# Fitting a nanobody to an immunity protein 35 domain

The surface covered by this nanobody combined aromatic side chains on β-strands with neighbouring helices and loops. It belonged to an immunity protein 35 domain-containing protein from a Pseudonocardiaceae bacterium.

Target sequence: MNLHVLDETLRRLGIPTTLVSLGSGVDSAWCVVPADSGSWEVYWLSQGTTYSHVVLDDEPTACYCLLGKLVYDQVLAGEFELPG

Starting nanobody: QVQLQESGGGLVQAGGSLRLSCAASGRTSFVLGFGWFRQAPGKEREFVAAILRKSGSTKYVDSVKGRFTISRDNSKNTVYLEMNSLKPEDTAVYYCGAQVAHAGLLTDINLYTYWGQGTQVTVSS

Numbering runs sequentially along each chain, without an antibody scheme. Every swap was made in the nanobody's binding loops (CDR1, CDR2 and CDR3), and each trial was built on and compared with the best design so far. All structures and effects on binding were computed, not measured.

## The tryptophans and the adjacent helix

Trial 1 put valine in place of Leu32, tyrosine in place of Ala101, and lysine in place of both Asn110 and Leu111. It was predicted to bind far worse, with no reliable pose. CDR3's small Ala101 had rested against target Trp30 and Trp44, where tyrosine may not have fitted, although any of the swaps could have contributed.

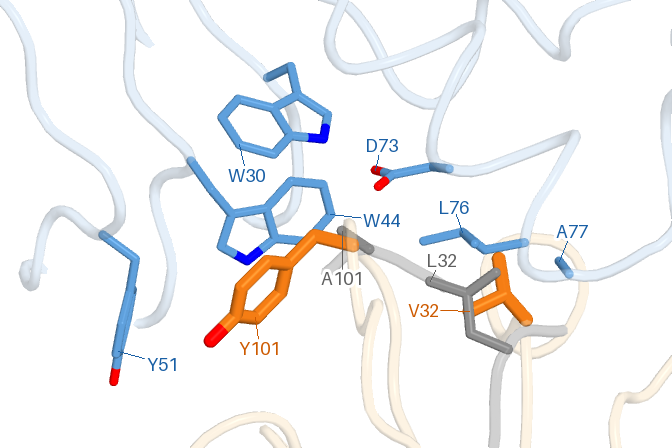
Tyrosine in place of Ala101 and valine in place of Leu32 near target Trp30, Trp44 and Leu76, with old side chains gray, new ones orange and target residues blue. In every panel, a dashed line is a polar contact in that particular model; some don't hold up in repeat predictions, and the text doesn't count them.

Trial 2, isoleucine in place of Leu32 and alanine in place of Gly33 in CDR1, was predicted to bind better, and both swaps were kept. Isoleucine still touched target Asp73 and Leu76 but no longer Ala77, while position 33 made no lasting contact before or after. These contacts did not explain the gain.

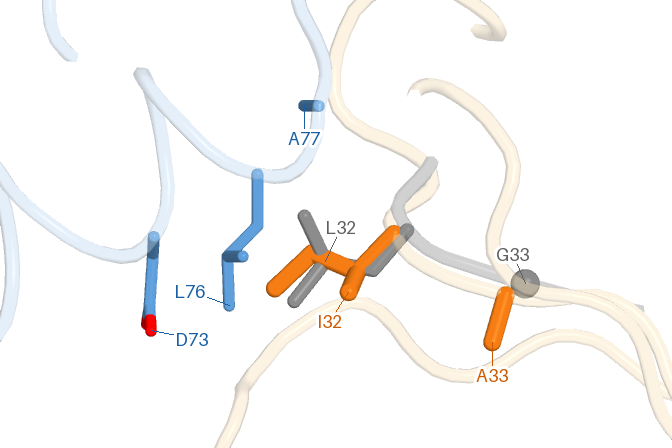
Isoleucine in place of Leu32 and alanine in place of Gly33, with target Asp73, Leu76 and Ala77.

## The middle of CDR3

In trial 3, proline in place of Ala103 and alanine in place of Gly104 were expected to hurt badly. Ala103 had lain against both target tryptophans and hydrogen-bonded through its backbone to target Ser52. The variant could not be placed with confidence, perhaps because both swaps restricted the shapes open to the loop.

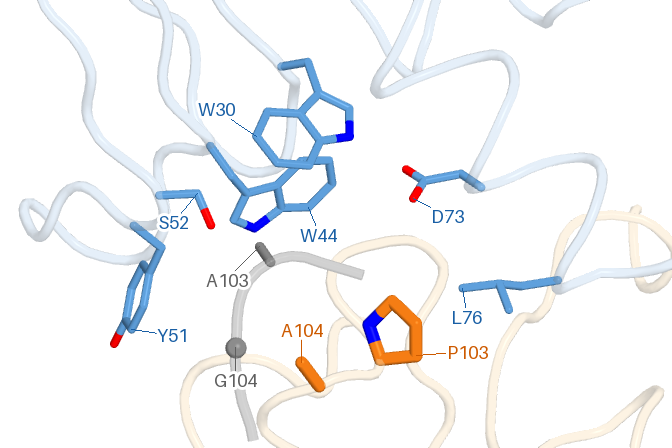
Proline in place of Ala103 and alanine in place of Gly104, overlaid on the earlier pose near target Trp30, Trp44 and Ser52.

Trial 4 tested proline in place of Ala103 alone and underperformed in silico, though less severely. Proline kept alanine's contacts and added target Tyr51, but the binder's Val100 lost target Trp44 and its His102 lost target Tyr72. The rigid ring may have displaced its neighbours.

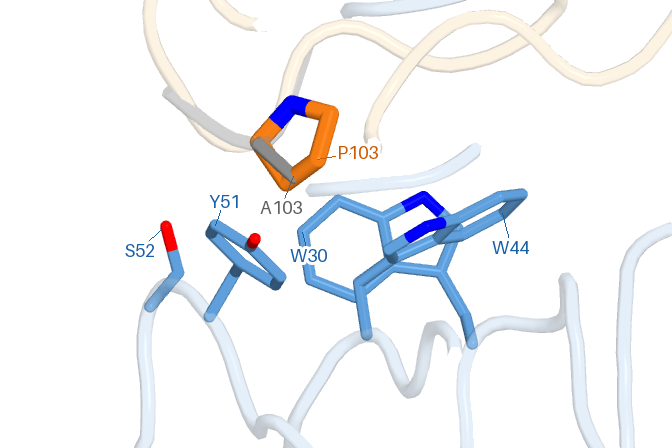
Proline in place of Ala103, with target Trp30, Trp44, Tyr51 and Ser52.

Trial 5, leucine in place of His102 and alanine in place of Gly104, was predicted to be deleterious. Histidine had touched target Tyr72 and Leu76, with a backbone hydrogen bond to Asp73. Leucine instead met the target's Trp30, Trp44 and Tyr51, apparently displacing the binder's Ala103, which lost its contacts.

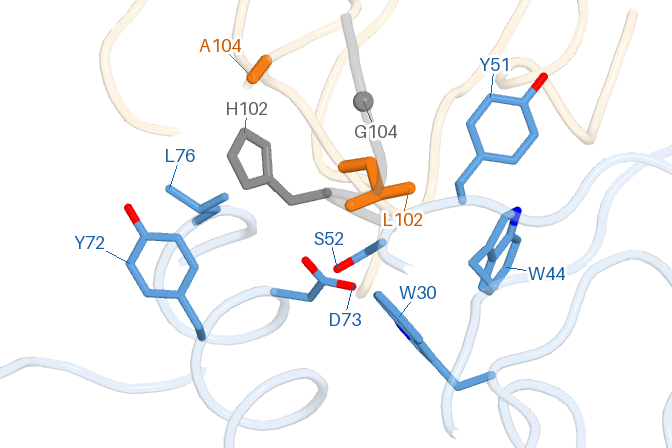
Leucine in place of His102 and alanine in place of Gly104, with target Trp30, Trp44, Tyr51 and Asp73.

Trial 6 combined leucine in place of His102, proline in place of Ala103, alanine in place of Gly104 and isoleucine in place of Leu106. It outperformed in silico and became the best design so far.

The pose shifted. Leu102 settled against the target's Trp30, Trp44 and Tyr51 while keeping the backbone bond to Asp73, and Pro103 lay on target Asp73 and Leu76. Ile106 and CDR2's Leu52 reached target Leu82, although CDR1 gave up some contacts. No single swap could be credited, but changes that had fared poorly in smaller sets seemed to complement one another here, with leucine covering the aromatics and proline the helix.

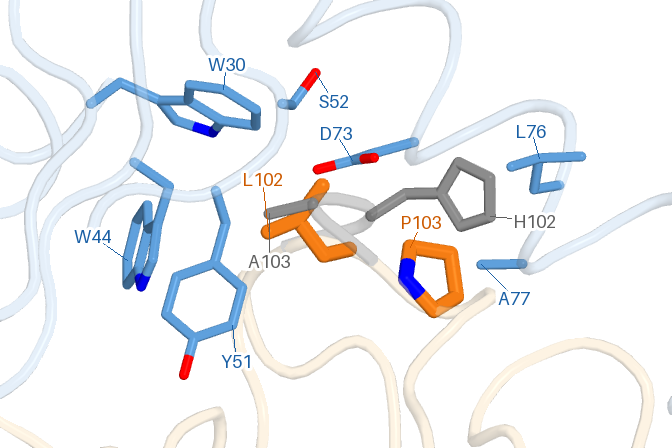
Leucine in place of His102 and proline in place of Ala103, with target Trp30, Trp44, Asp73 and Leu76.

## The hydrophobic patch around target Leu19 and Trp44

Trial 7 put leucine in place of Ile32, glycine in place of Leu52, tryptophan in place of Val100 and alanine in place of Thr113. Predicted binding was far worse, and no dependable pose emerged. Tryptophan may have overfilled valine's space against target Leu19 and Trp44, while glycine removed a side chain that had covered target Ala77 and Leu82.

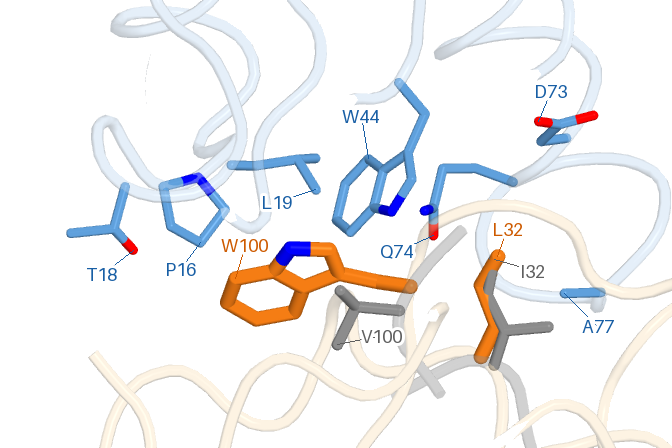
Tryptophan in place of Val100 and leucine in place of Ile32, with target Leu19, Trp44 and Asp73.

Trial 8, leucine in place of Val100 alone, was predicted to be beneficial and was carried forward. Leucine touched the same target residues, Leu19 and Trp44, and its extra carbon probably filled that nonpolar space more fully. Elsewhere, the binder's Ser55 and Thr113 gained hydrogen bonds to target Ala77 and Ser28, respectively.

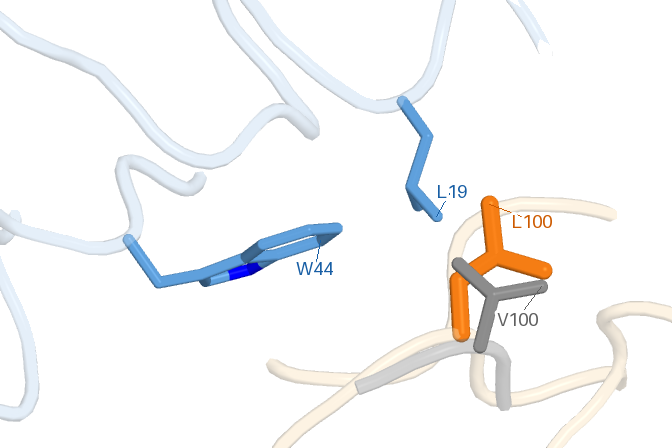
Leucine in place of Val100, with target Leu19 and Trp44.

With asparagine in place of Arg27 and methionine in place of Ala101, trial 9 greatly underperformed in silico. Position 27 in CDR1 lost its contact with target Pro16. Methionine kept both target tryptophans and also reached Leu70 and Asp73, so touching more of the target did not guarantee a better design.

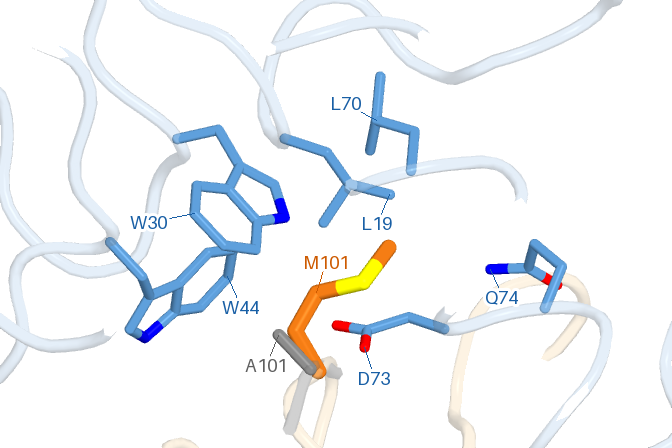
Methionine in place of Ala101, with target Trp30, Trp44, Leu70 and Asp73.

Trial 10, leucine in place of Ile32 and valine in place of Ala101, was predicted to bind far worse. Both positions kept their partners, but the binder's Leu100 and Leu102 lost target Trp44, and its Ser55 lost the backbone-to-backbone bond with target Ala77. Branched valine may have wedged its neighbours away from the surface.

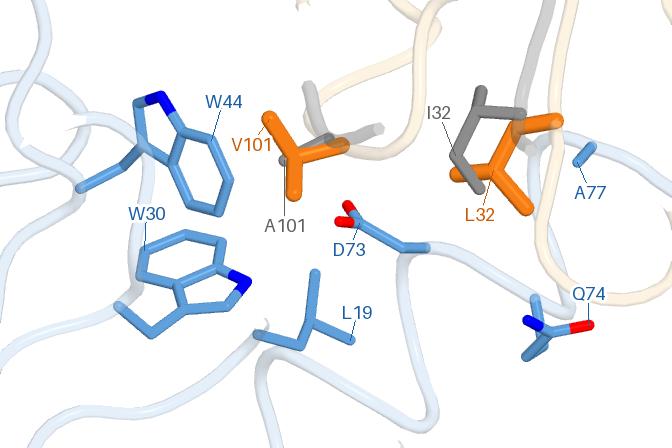
Valine in place of Ala101 and leucine in place of Ile32, with target Trp30, Trp44, Asp73 and Ala77.

## The rim and the centre it surrounds

In trial 11, aspartate in place of Ser57 and leucine in place of Ile106 were expected to hurt. Both old residues had touched target Leu82, and Ser57 in CDR2 had hydrogen-bonded to its backbone. Neither replacement held a steady contact, suggesting that this grip on the target's tail mattered.

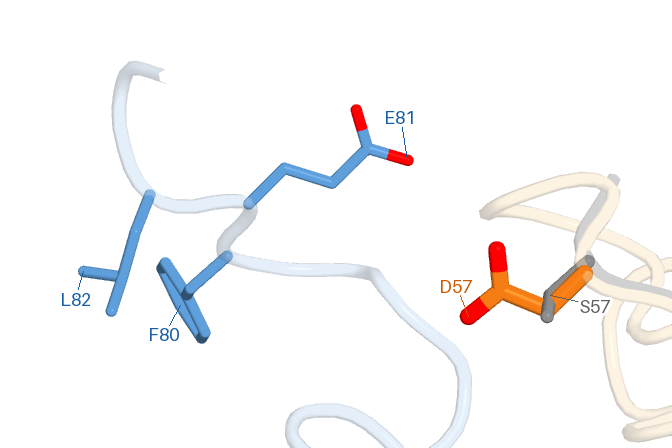
Aspartate in place of Ser57, with target Phe80, Glu81 and Leu82.

Trial 12, phenylalanine in place of Pro103 and aspartate in place of Asn110, was predicted to be strongly deleterious, and its pose was uncertain. Asn110, late in CDR3, had hydrogen-bonded to target Ser46, Gln47 and Tyr51. Aspartate lacks the amide's hydrogen-bond donor, and phenylalanine may have crowded proline's seat on the target helix.

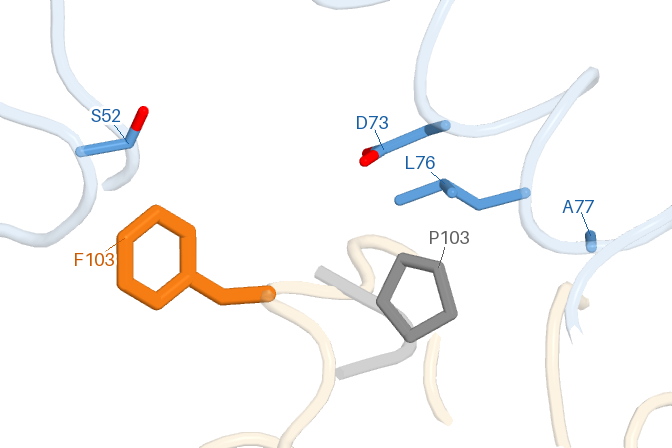
Phenylalanine in place of Pro103, overlaid on the earlier pose near target Asp73 and Leu76.

Trial 13 put glutamate in place of Phe30 and arginine in place of Asn110, and was predicted to bind much worse. CDR1's phenylalanine had covered target Gly14, Ile15 and Pro16, whereas glutamate hydrogen-bonded to target Thr18 and touched Leu19. Arginine only grazed target Ser46 and Tyr51, making none of asparagine's hydrogen bonds.

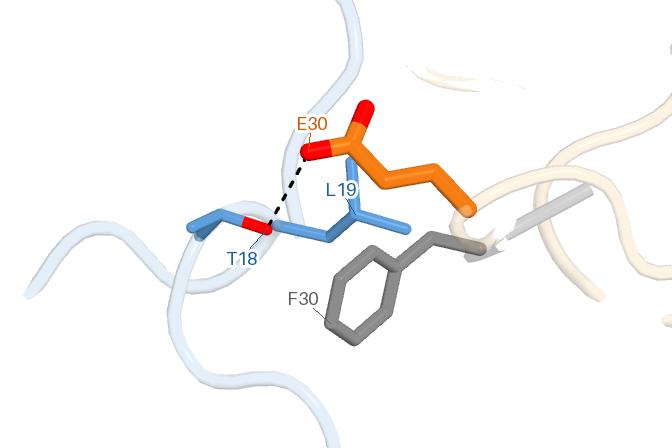
Glutamate in place of Phe30 near target Thr18 and Leu19, with the old binder overlaid on the new pose.

Trial 14 brought aspartate in place of Phe30, phenylalanine in place of Ile32, isoleucine in place of Leu52 and alanine in place of Asn110. It underperformed severely in silico and gave no trustworthy pose. Losing the ring on target Pro16 and the amide beside target Gln47 were plausible causes, though neither was isolated.

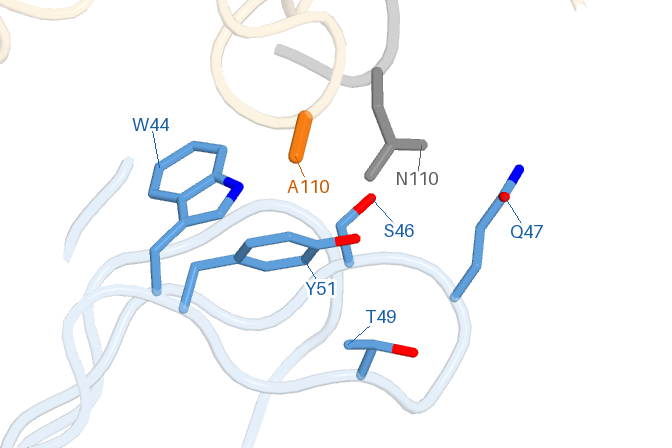
Alanine in place of Asn110, with target Ser46, Gln47 and Tyr51.

In trial 15, methionine in place of Lys59 and arginine in place of Leu102 were expected to hurt greatly. Position 59 lost its hydrogen bond to the backbone of target Pro83. In a shifted pose, arginine left the target's aromatic cluster and Asp73 and touched only Leu76, possibly because its charge was costly to bury.

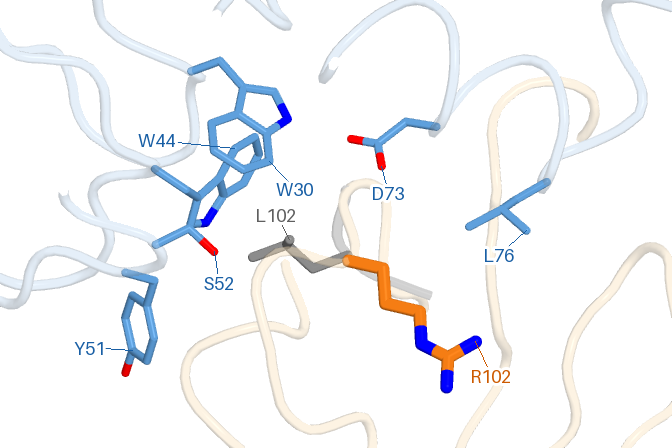
Arginine in place of Leu102, with target Trp30, Trp44, Tyr51 and Leu76.

## The helix end and the outer hydrogen bonds

Trial 16 put arginine in place of Ser55, lysine in place of Ile106, histidine in place of Asn110 and isoleucine in place of Thr113. It was predicted to bind far worse and could not be reliably positioned. The swaps may have disrupted hydrogen bonds to target Ala77, Ser46 and Ser28, and they put a charge where isoleucine had met target Leu82.

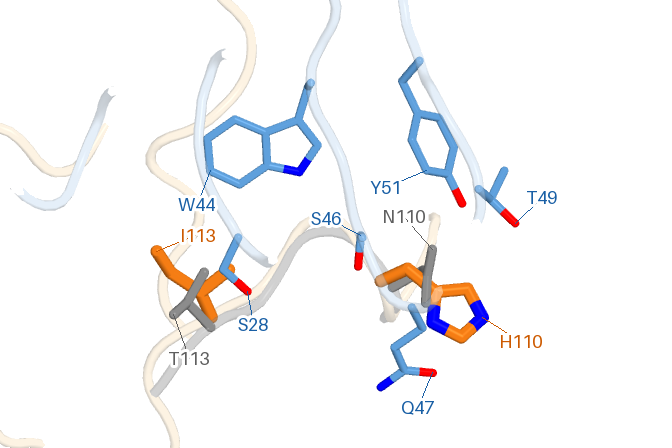
Histidine in place of Asn110 and isoleucine in place of Thr113, with target Ser28, Ser46 and Gln47.

Trial 17, valine in place of Ser55 and threonine in place of Pro103, was predicted to be highly deleterious, leaving the pose unresolved. Valine had no hydroxyl to offer the backbone of target Ala77, and threonine lacked the ring that had rested on target Asp73 and Leu76. Either loss could have mattered.

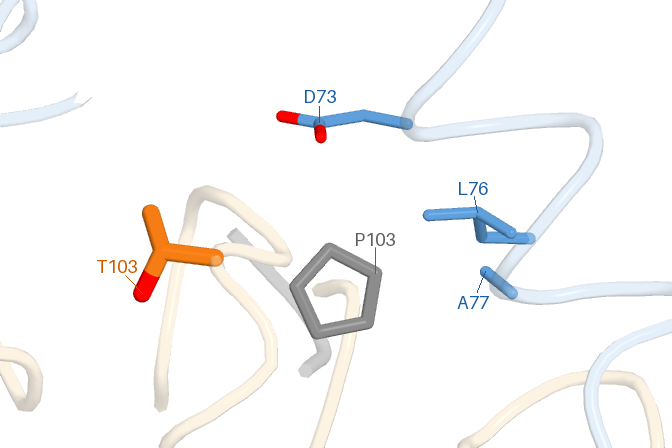
Threonine in place of Pro103, overlaid on the earlier pose near target Asp73, Leu76 and Ala77.

Trial 18 combined leucine in place of Phe30, glycine in place of Ile32, phenylalanine in place of Leu52 and glycine in place of Ser55. It underperformed by a wide margin in silico, without a credible pose. The glycines removed side chains that had met target Ala77, and phenylalanine may have been too bulky for leucine's site on target Phe80 and Leu82.

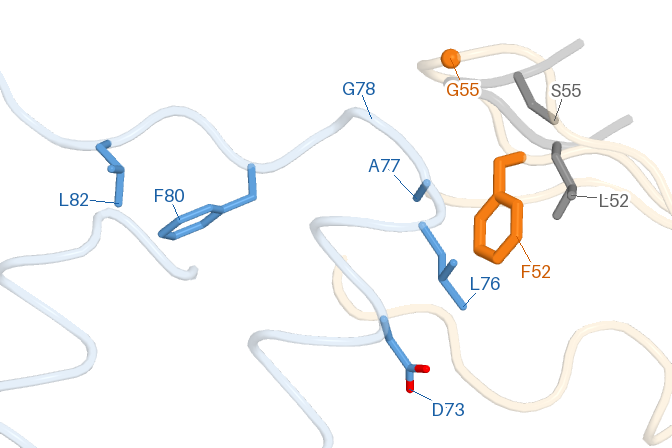
Phenylalanine in place of Leu52 and glycine in place of Ser55, with target Ala77, Gly78, Phe80 and Leu82.

## The whole interface

The best design overall came from trial 8 and included the swaps from trials 2 and 6. It was predicted to bind far better than the starting nanobody, with a confidently modelled interface.

Final sequence: QVQLQESGGGLVQAGGSLRLSCAASGRTSFVIAFGWFRQAPGKEREFVAAILRKSGSTKYVDSVKGRFTISRDNSKNTVYLEMNSLKPEDTAVYYCGAQLALPALITDINLYTYWGQGTQVTVSS

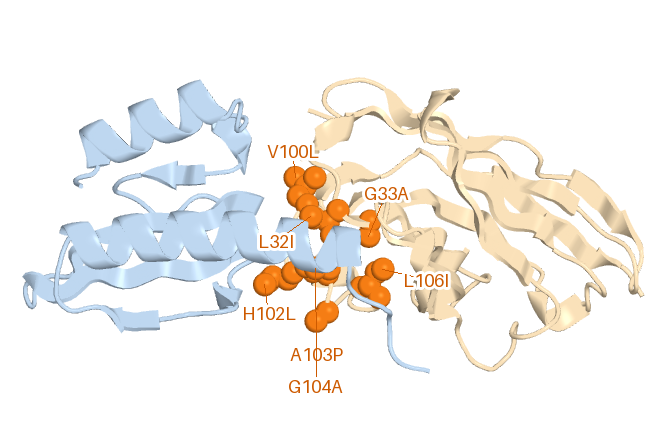
The final complex, with the target pale blue, the binder pale orange and side chains that differ from the start as orange spheres.

The predictions favored a compact, nonpolar CDR3 core. The binder's Leu100, Ala101 and Leu102 covered the target's Leu19, Trp30, Trp44 and Tyr51, while its Pro103 and CDR1's Ile32 rested on the adjacent helix. Only Leu100 showed a predicted benefit as a lone swap, and Pro103 was favored only alongside other changes to its loop.

Around that core, the favored design laid Phe30 on target Pro16, and Leu52 and Ile106 on target Leu82. Short polar side chains at the binder's Ser55, Ser57, Asn110 and Thr113 supplied hydrogen bonds, often to target backbone.

The predictions argued against enlarging the binder's Ala101, putting large aromatics at its positions 100 or 103, charging positions 30 or 102, and replacing Ser55 or Asn110. Each of those warnings came from combined swaps, so the blame on any one position remained an inference.